Researcher: The target is a GLPGLI family protein from Chryseobacterium, with this sequence: MSNNIIYMISKHKVFVISFFTSISIYAQKTNEYRFLAKGQYDSKIYEKLERKDGNKVYLWHKIEETMENNPGIAFTEFHVQINCNTKMSILKSSVTHWRDGTVQKFDDPFNKEVPITDLNSFLGVSYVNHCVK

The starting design is a minibinder of 67 residues: MSADEALKKIYELLERLREIRKKKEEGEGDEEELEEEEEELIEELFEDVFVLFYGPEALEEIRRRRQ

Computed backbone of the complex, before any changes:
């Protein structure tokens, strides 16, 4: 709802007004953040499924901070690939959204697969949800 | 290192990386030293992100895989 054409009063709403409002519902389920866990001091961790491609799952994790807990950073997103067949993961990049509007992206320089061993970690939960369930 | 400790370090690294970008944009300091520091901080950033998402017990495995 907050992504509604009007909410982007945001100025000039150009991108939302031209977009397919009614079709967004289906895309939102696939590219919609859902709550995963709550961290210390009301930090909120979300997960968004980007797509599945054969045995590979592409998703984002987001850590959202309150103004009180972090007055500089609003949220940070992490792009992740999970190989459901090998139970390996690649952490591909991070994107930080500063409250002043600055966006800062870094790619993991090694971009190599790492085993998913702790199924109680955020990544382990994502693996179970998308590969096992 | 705990997941809470990893998250705090991630935020500290992001602040330092933001400062390096500003210095490079303003022409402040030695560009080669700034680039080297940036590369080291990015590597450390992703190690801490791995601890946050994979758990602290995986850190040794993550470092080994990055070799």
């Amino acid at each position: 709802m907050s992504n509604n054409i009007i909410y982007m009063i945001s100025k000039h709403k150009v991108f939302v007004i031209s977009f397919f409002t009614s079709i967004s519902i289906y895309a939102q389920k696939t590219n919609e953040y859902r709550f995963l866990a709550k961290g210390q001091y009301d930090s909120k961790i979300y997960e968004k499924l980007e797509r599945k491609d054969g045995n590979k799952v592409y998703l984002w994790h987001k850590i959202e901070e309150t103004m009180e807990n972090n007055p500089g950073i609003a949220f940070t997103e992490f792009h992740v690939q999970i190989n459901c067949n090998t139970k390996m993961s690649i952490l591909k990049s991070s994107v930080t959204h500063w409250r002043d509007g600055t966006v800062q992206k870094f790619d993991d320089p090694f971009n190599k697969e790492v085993p998913i061993t702790d199924l109680n970690s955020f990544l382990g939960v994502s693996y179970v949800n998308h590969c096992v369930k | 290192m705990s997941a809470d400790e990893a998250l705090k370090k991630i935020y500290e690294l992001l602040e330092r990386l933001r400062e390096i970008r500003k210095k490079k944009e303003e022409g402040e300091g030695d560009e080669e030293e700034l680039e080297e520091e940036e590369e080291e901080l990015i590597e450390e950033l992703f190690e801490d992100v791995f601890v946050l998402f994979y758990g602290p017990e995986a850190l040794e495995e993550i470092r080994r895989r990055r070799q």

Where does it sit?

Modeller: Every structure and outcome here is a computed prediction, unconfirmed by experiment. The binder lays three helices over the target's strands and neighbouring loops. Helix 1 meets target Glu65, Ile73, Trp98 and Asp100. Helix 2 runs from target Phe106 across Leu91 and Phe78 to Phe122 and Leu123, and helix 3 reaches target Phe110 and Pro115. Each mutant is made from the best design so far, the reference, and compared with it. All mutations are in the binder.

Researcher: What happens with p.Leu7Gln, p.Phe46His and p.Leu52Glu together?

Modeller: This mutant is a far poorer predicted binder. Phe46, in helix 2, lies against target Leu91, Ser93, Ser94 and the stretch from Phe106 to Asp108. The smaller, more polar histidine keeps only Leu91 and Asp108 of these, adding Val114. Both leucines hardly reach the target; Gln7 gains a hydrogen bond to target Glu65, while Glu52 finds no lasting partner. Lost packing at position 46 is a plausible cause, but the three effects cannot be separated.

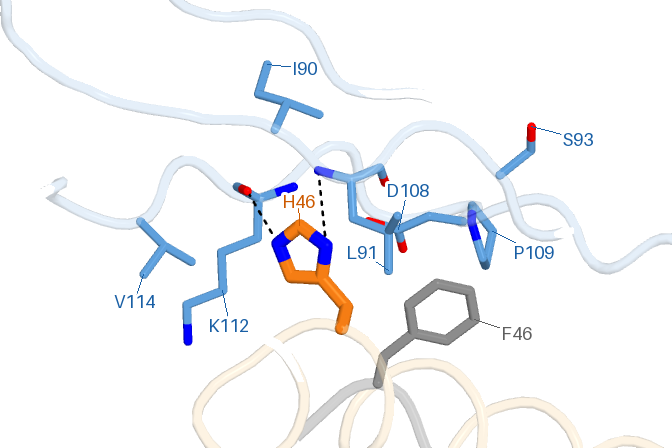
The p.Phe46His site, with the old side chain gray, the new one orange, and target residues including Leu91, Ser93, Asp108 and Val114 blue. These views use one predicted model apiece and draw its polar contacts as dashes; a bond that most other predictions lack is treated as absent in the text.

Researcher: And p.Phe46Met alone?

Modeller: It ranks far worse. The binder no longer has a reliable placement, so its new contacts are unknown. Methionine is still hydrophobic, which suggests that a flexible, greasy chain cannot stand in for the flat ring between target Leu91 and Phe106.

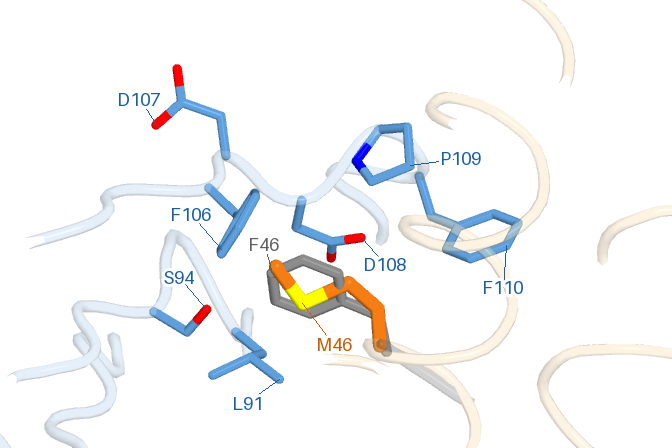
The p.Phe46Met site with target Leu91, Ser94, Phe106 and Asp108.

Researcher: What about p.Leu17Asn, p.Glu38Asp and p.Phe50Ile?

Modeller: The combination is predicted to bind much more weakly. In the reference, Leu17 of helix 1 rests on target Phe106, which Glu38 of helix 2 just grazes, and Phe50 covers target Leu91 and Val114. The mutant's position on the target is uncertain, and no single mutation can take the blame.

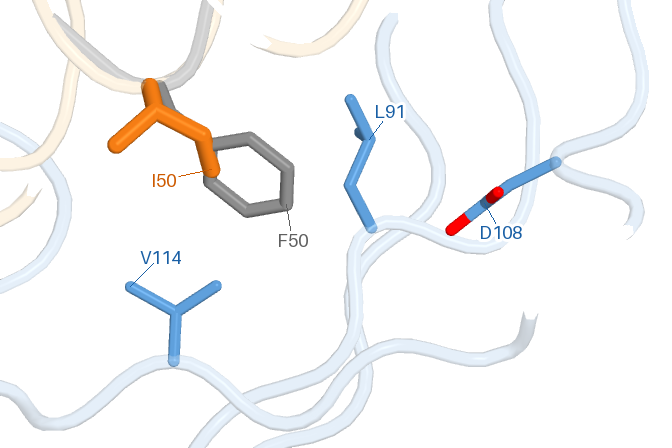
The p.Phe50Ile site with target Leu91, Asp108 and Val114.

Researcher: How does p.Val49Arg fare?

Modeller: It is predicted to be very harmful. Val49, in helix 2, nestles against target Phe78 and Leu91, and with arginine no convincing complex emerges. A long, charged side chain probably fits badly on this hydrophobic patch, where it would have to shed water without compensation.

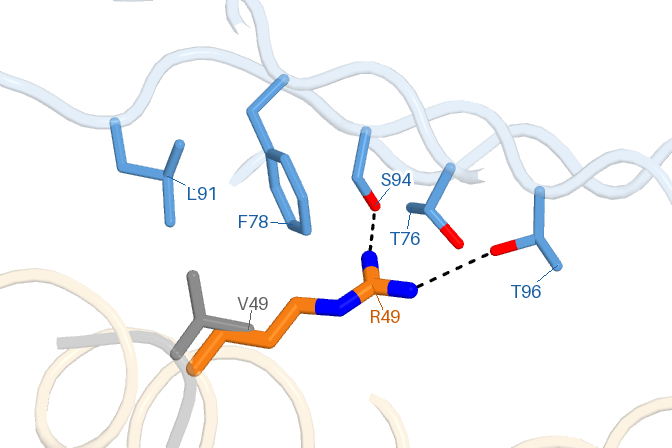
The p.Val49Arg site with target Thr76, Phe78 and Leu91.

Researcher: What of p.Leu17Arg, p.Phe53Ala and p.Ile62Ala?

Modeller: That mutant ranks far worse and cannot be placed with confidence. It puts a charge beside target Phe106, removes the helix 2 ring that touches target His61, Phe78 and Phe122, and trims a helix 3 residue that brushes target Val114. Any of these could contribute.

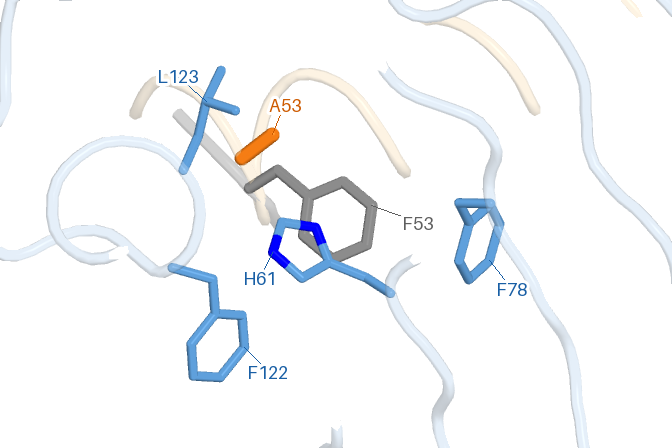
The p.Phe53Ala site, with the mutant laid onto the earlier design's pose, beside target His61, Phe78, Phe122 and Leu123.

Researcher: And p.Phe53Asp by itself?

Modeller: It is a much poorer predicted binder. Besides its ring contacts, Phe53 makes hydrogen bonds through its backbone to target Ser121 and Leu123. Aspartate leaves no dependable arrangement to inspect, but a short, charged group is presumably ill suited to these largely aromatic surroundings.

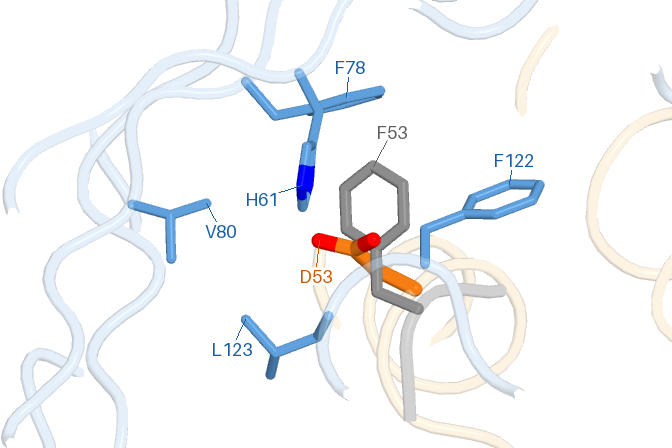
The p.Phe53Asp site with target His61, Phe78, Val80 and Phe122.

Researcher: What does p.Leu17Ser do?

Modeller: It is predicted to bind more weakly. Serine still touches target Phe106 and adds a hydrogen bond to target Gln104. Elsewhere, binder Leu45 settles onto Phe106, and binder Phe46 loses target Ser94. The new polar contact apparently does not repay the loss of leucine's larger nonpolar surface, and serine is also less favourable in a helix.

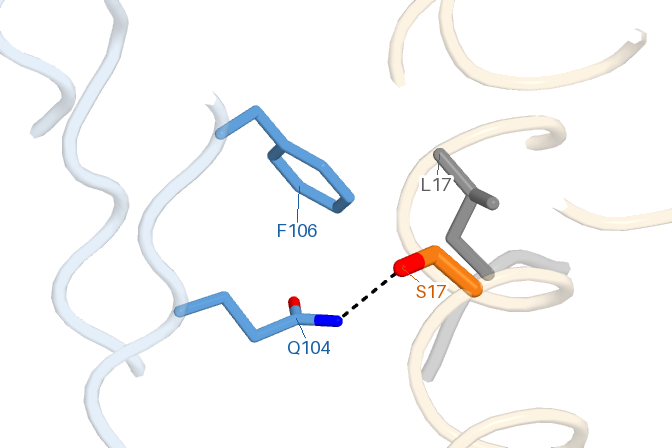
The p.Leu17Ser site with target Gln104 and Phe106.

Researcher: And the same exchange one turn earlier, p.Leu14Ser?

Modeller: That is predicted to be harmless, ranking about level, so the reference stays. Leu14 presses on target Ile73, Thr96 and Phe106, whereas serine only skims that area. Binder Leu45 and Phe46 pick up target Phe106 and Pro109 respectively, and binder Phe50 trades target Val114 for Phe110. These shifts may compensate, or the leucine may contribute less than its contacts suggest.

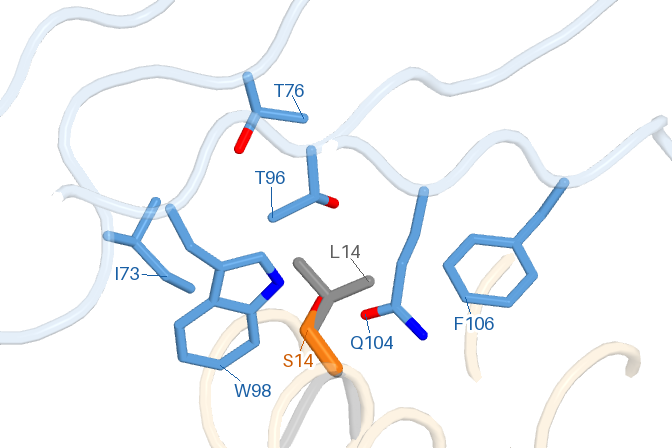
The p.Leu14Ser site with target Ile73, Thr96, Trp98 and Phe106.

Researcher: What is the result for p.Phe46Gly?

Modeller: It ranks worse. Glycine has no side chain, and the ring's broad footprint shrinks to a faint touch on target Leu91, which probably accounts for the drop. The contacts do not explain why it costs less than methionine.

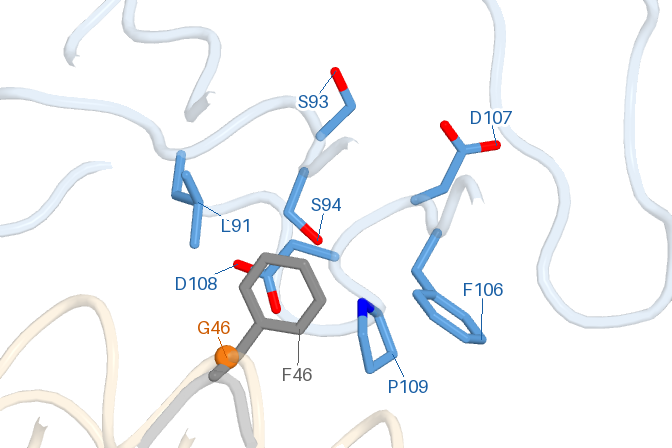
The p.Phe46Gly site with target Leu91, Ser93, Phe106 and Asp108.

Researcher: How about p.Arg18Phe?

Modeller: This is a poorer predicted binder. Arg18, in helix 1, lies along target Trp98 and forms a salt bridge with target Asp100. Phenylalanine keeps Trp98 and adds target Thr102 and Gln104, while binder Arg21 gains a hydrogen bond to the backbone of target Lys105. The lost charge pair seems to be worth more than those additions.

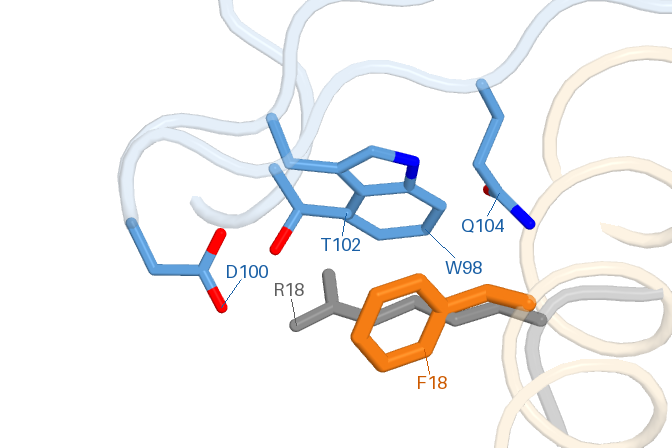
The p.Arg18Phe site with target Trp98, Asp100, Thr102 and Gln104.

Researcher: And p.Leu17Val, p.Arg18Met and p.Leu45Ile in one mutant?

Modeller: Together they are predicted to be very harmful, leaving the binding arrangement unresolved. Methionine cannot form the salt bridge to target Asp100. Leu17 rests on target Phe106, and Leu45 lightly touches both that residue and target Ser94. Their replacements branch close to the backbone, which suits helices less well. Each change is a possible cause.

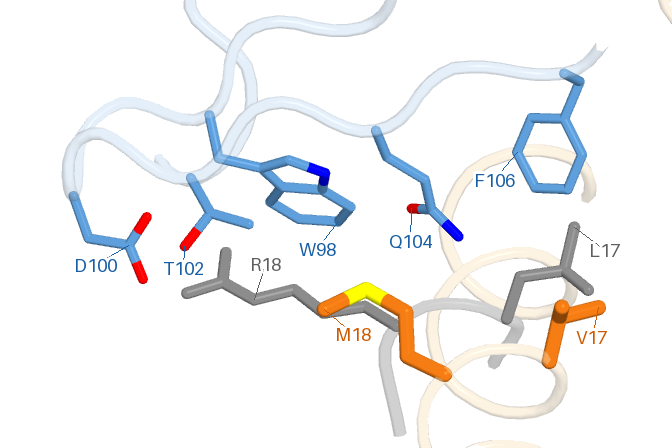
The p.Arg18Met and p.Leu17Val sites with target Trp98, Asp100, Gln104 and Phe106.

Researcher: What happens with p.Leu14Pro?

Modeller: It ranks worse. Of leucine's target partners, proline keeps only Ile73, which binder Tyr11 now loses. Helix 2 gains the same contacts as with serine here. Since serine is tolerated, the likely trouble lies in the backbone: proline cannot donate a helical hydrogen bond and may distort helix 1.

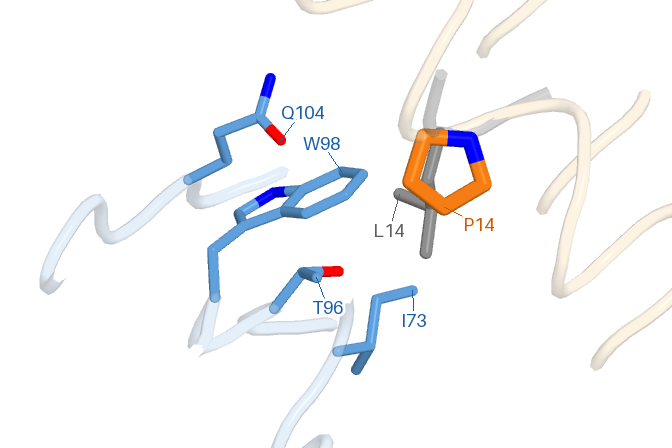
The p.Leu14Pro site, with the old binder laid onto the new pose, beside target Ile73, Thr96, Trp98 and Gln104.

Researcher: What about p.Leu7Tyr?

Modeller: Predicted binding is about unchanged, and the mutation is not kept. Leu7, early in helix 1, scarcely reaches target Ile63 and Glu65. Tyrosine lies against target Gln40, Tyr41 and Glu65, with hydrogen bonds to Glu65 and Asn69, and binder Asp4 and Lys8 also meet Tyr41. However, binder Tyr11 gives up its hold on Glu65 while gaining target Asn70, so the gains and losses may cancel.

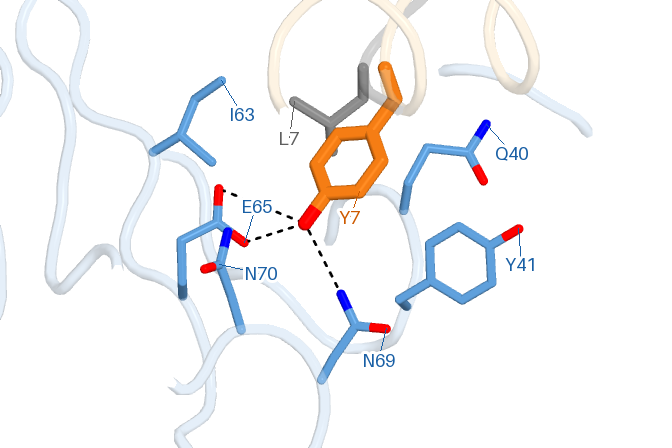
The p.Leu7Tyr site with target Gln40, Tyr41, Glu65 and Asn69.

Researcher: And p.Phe46Asn?

Modeller: It is predicted to bind far more weakly, with no trustworthy placement on the target. A small polar amide probably cannot reproduce the ring's fit against target Leu91 and Phe106. Size alone is not the explanation, given the milder loss with glycine.

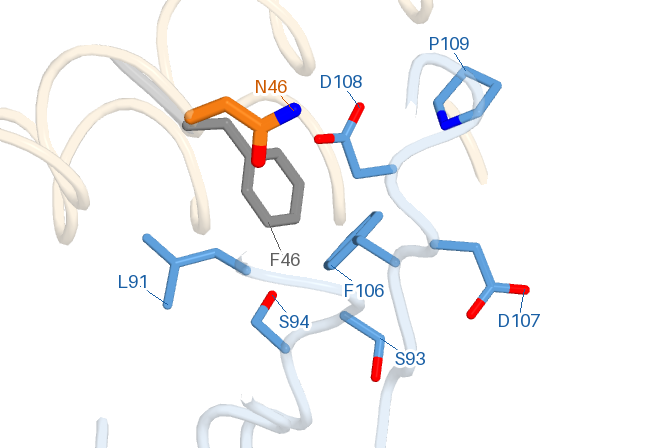
The p.Phe46Asn site with target Leu91, Ser93, Ser94 and Phe106.

Researcher: How does p.Leu45Arg compare?

Modeller: It ranks far worse. Leu45, in helix 2, only grazes target Ser94 and Phe106. Arginine makes a hydrogen bond to Ser94, while binder Phe46 leaves that residue and gains target Pro109. These modest shifts hardly explain so large a drop, though partly burying a charge might.

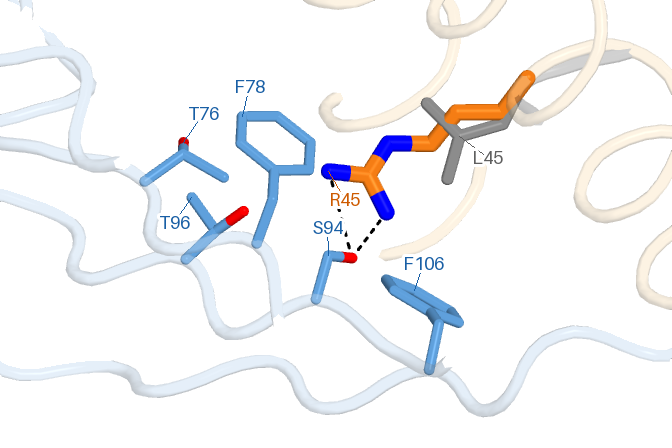
The p.Leu45Arg site with target Phe78, Ser94, Thr96 and Phe106.

Researcher: What does p.Phe53Leu do?

Modeller: It gives a far better predicted binder, which becomes the reference. Leucine keeps the contacts with target His61, Phe78 and Phe122 and the backbone hydrogen bonds to target Ser121 and Leu123, and adds one to the backbone of Phe122. Binder Leu45, Phe46 and Leu52 also close onto target Phe106, Pro109 and Ile63 respectively. A smaller side chain that remains hydrophobic may let helix 2 seat more snugly.

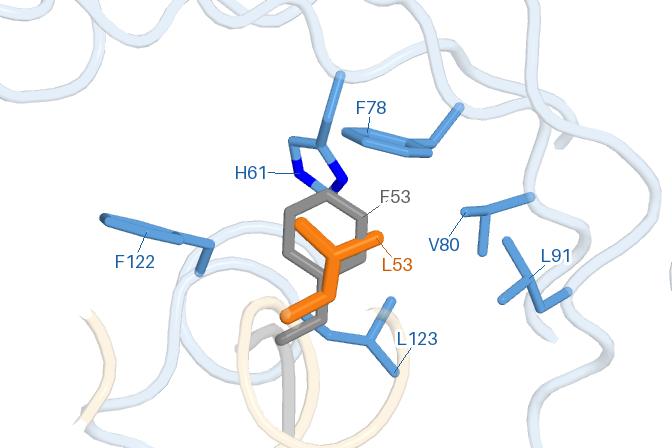
The p.Phe53Leu site with target His61, Phe78, Phe122 and Leu123.

Researcher: What about adding p.Asp4Ala, p.Phe50Ile and p.Ile62Phe?

Modeller: This mutant is predicted to bind more tightly, and all three mutations join Leu53 in the new reference. Position 4 touches target Gln40 before and after, as position 62 does target Val114. Ile50 keeps target Leu91 but releases Val114, and binder Phe46 loses target Pro109. The larger Phe62 may complement the smaller Ile50, but the contacts do not reveal the source of the gain. Notice that p.Phe50Ile also appears in an earlier combination that ranks far worse, so a group's outcome says little about one member.

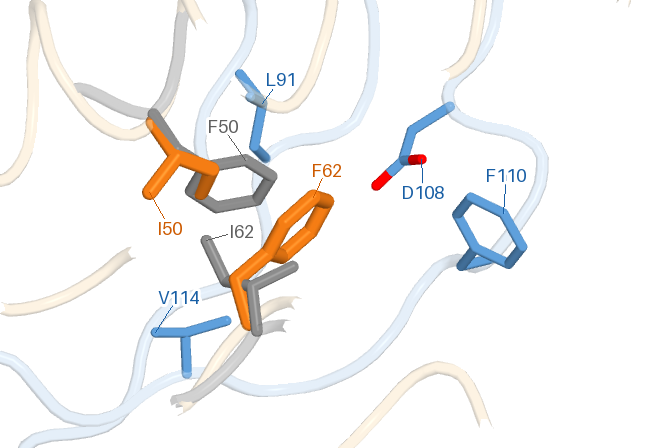
The p.Phe50Ile and p.Ile62Phe sites with target Leu91, Asp108, Phe110 and Val114.

Researcher: And adding p.Arg18Asn, p.Phe46Leu and p.Leu53Trp to that?

Modeller: The result ranks far worse, so the reference stands. Its binding position is too uncertain to give new contacts. The mutations remove the charge that pairs with target Asp100, take away the ring beside target Leu91 and Phe106, and put a bulky side chain by target His61, Phe78 and Phe122. Earlier single mutants make each suspect, but their shares are unknown.

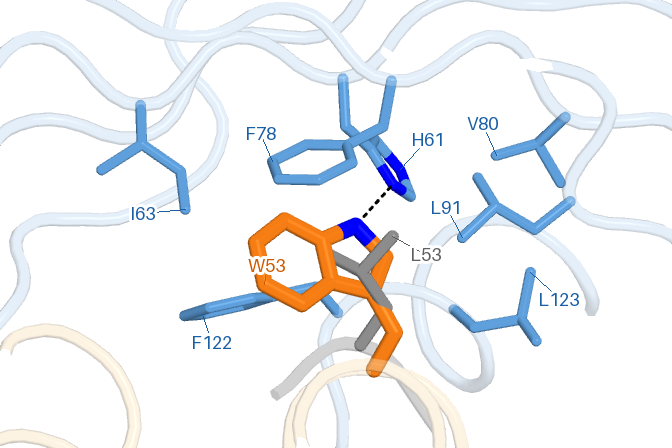
The p.Leu53Trp site with target His61, Ile63, Phe78 and Phe122.

Researcher: Which design is best overall?

Modeller: The one carrying p.Asp4Ala, p.Phe50Ile, p.Phe53Leu and p.Ile62Phe. It ranks far better than the start, and its interface is predicted with confidence. Its sequence is: MSAAEALKKIYELLERLREIRKKKEEGEGDEEELEEEEEELIEELFEDVIVLLYGPEALEEFRRRRQ

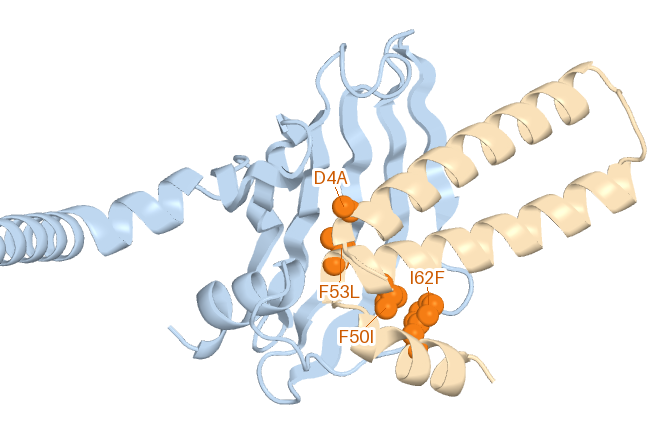
The whole final complex, with the target pale blue, the binder pale orange and the side chains that differ from the start as orange spheres.

Researcher: So what does this target want from a binder?

Modeller: The predictions favour a well-fitted hydrophobic face on helix 2. That means phenylalanine at binder position 46 against target Leu91 and Phe106, a compact nonpolar residue such as valine at 49, and leucine at 45. At 53, beside target His61, Phe78 and Phe122, leucine is strongly preferred to phenylalanine. On helix 1, they favour leucine at 17 against target Phe106 and arginine at 18 to pair with target Asp100. Binder Ala4, Ile50 and Phe62 are supported only as a set, while position 7 tolerates tyrosine and 14 tolerates serine.

They argue against replacing binder Phe46, putting arginine at 45 or 49 or aspartate at 53, and introducing proline at 14. Extra contacts alone are a poor guide: several mutants gain a hydrogen bond and still rank worse when they give up a hydrophobic side chain or the salt bridge.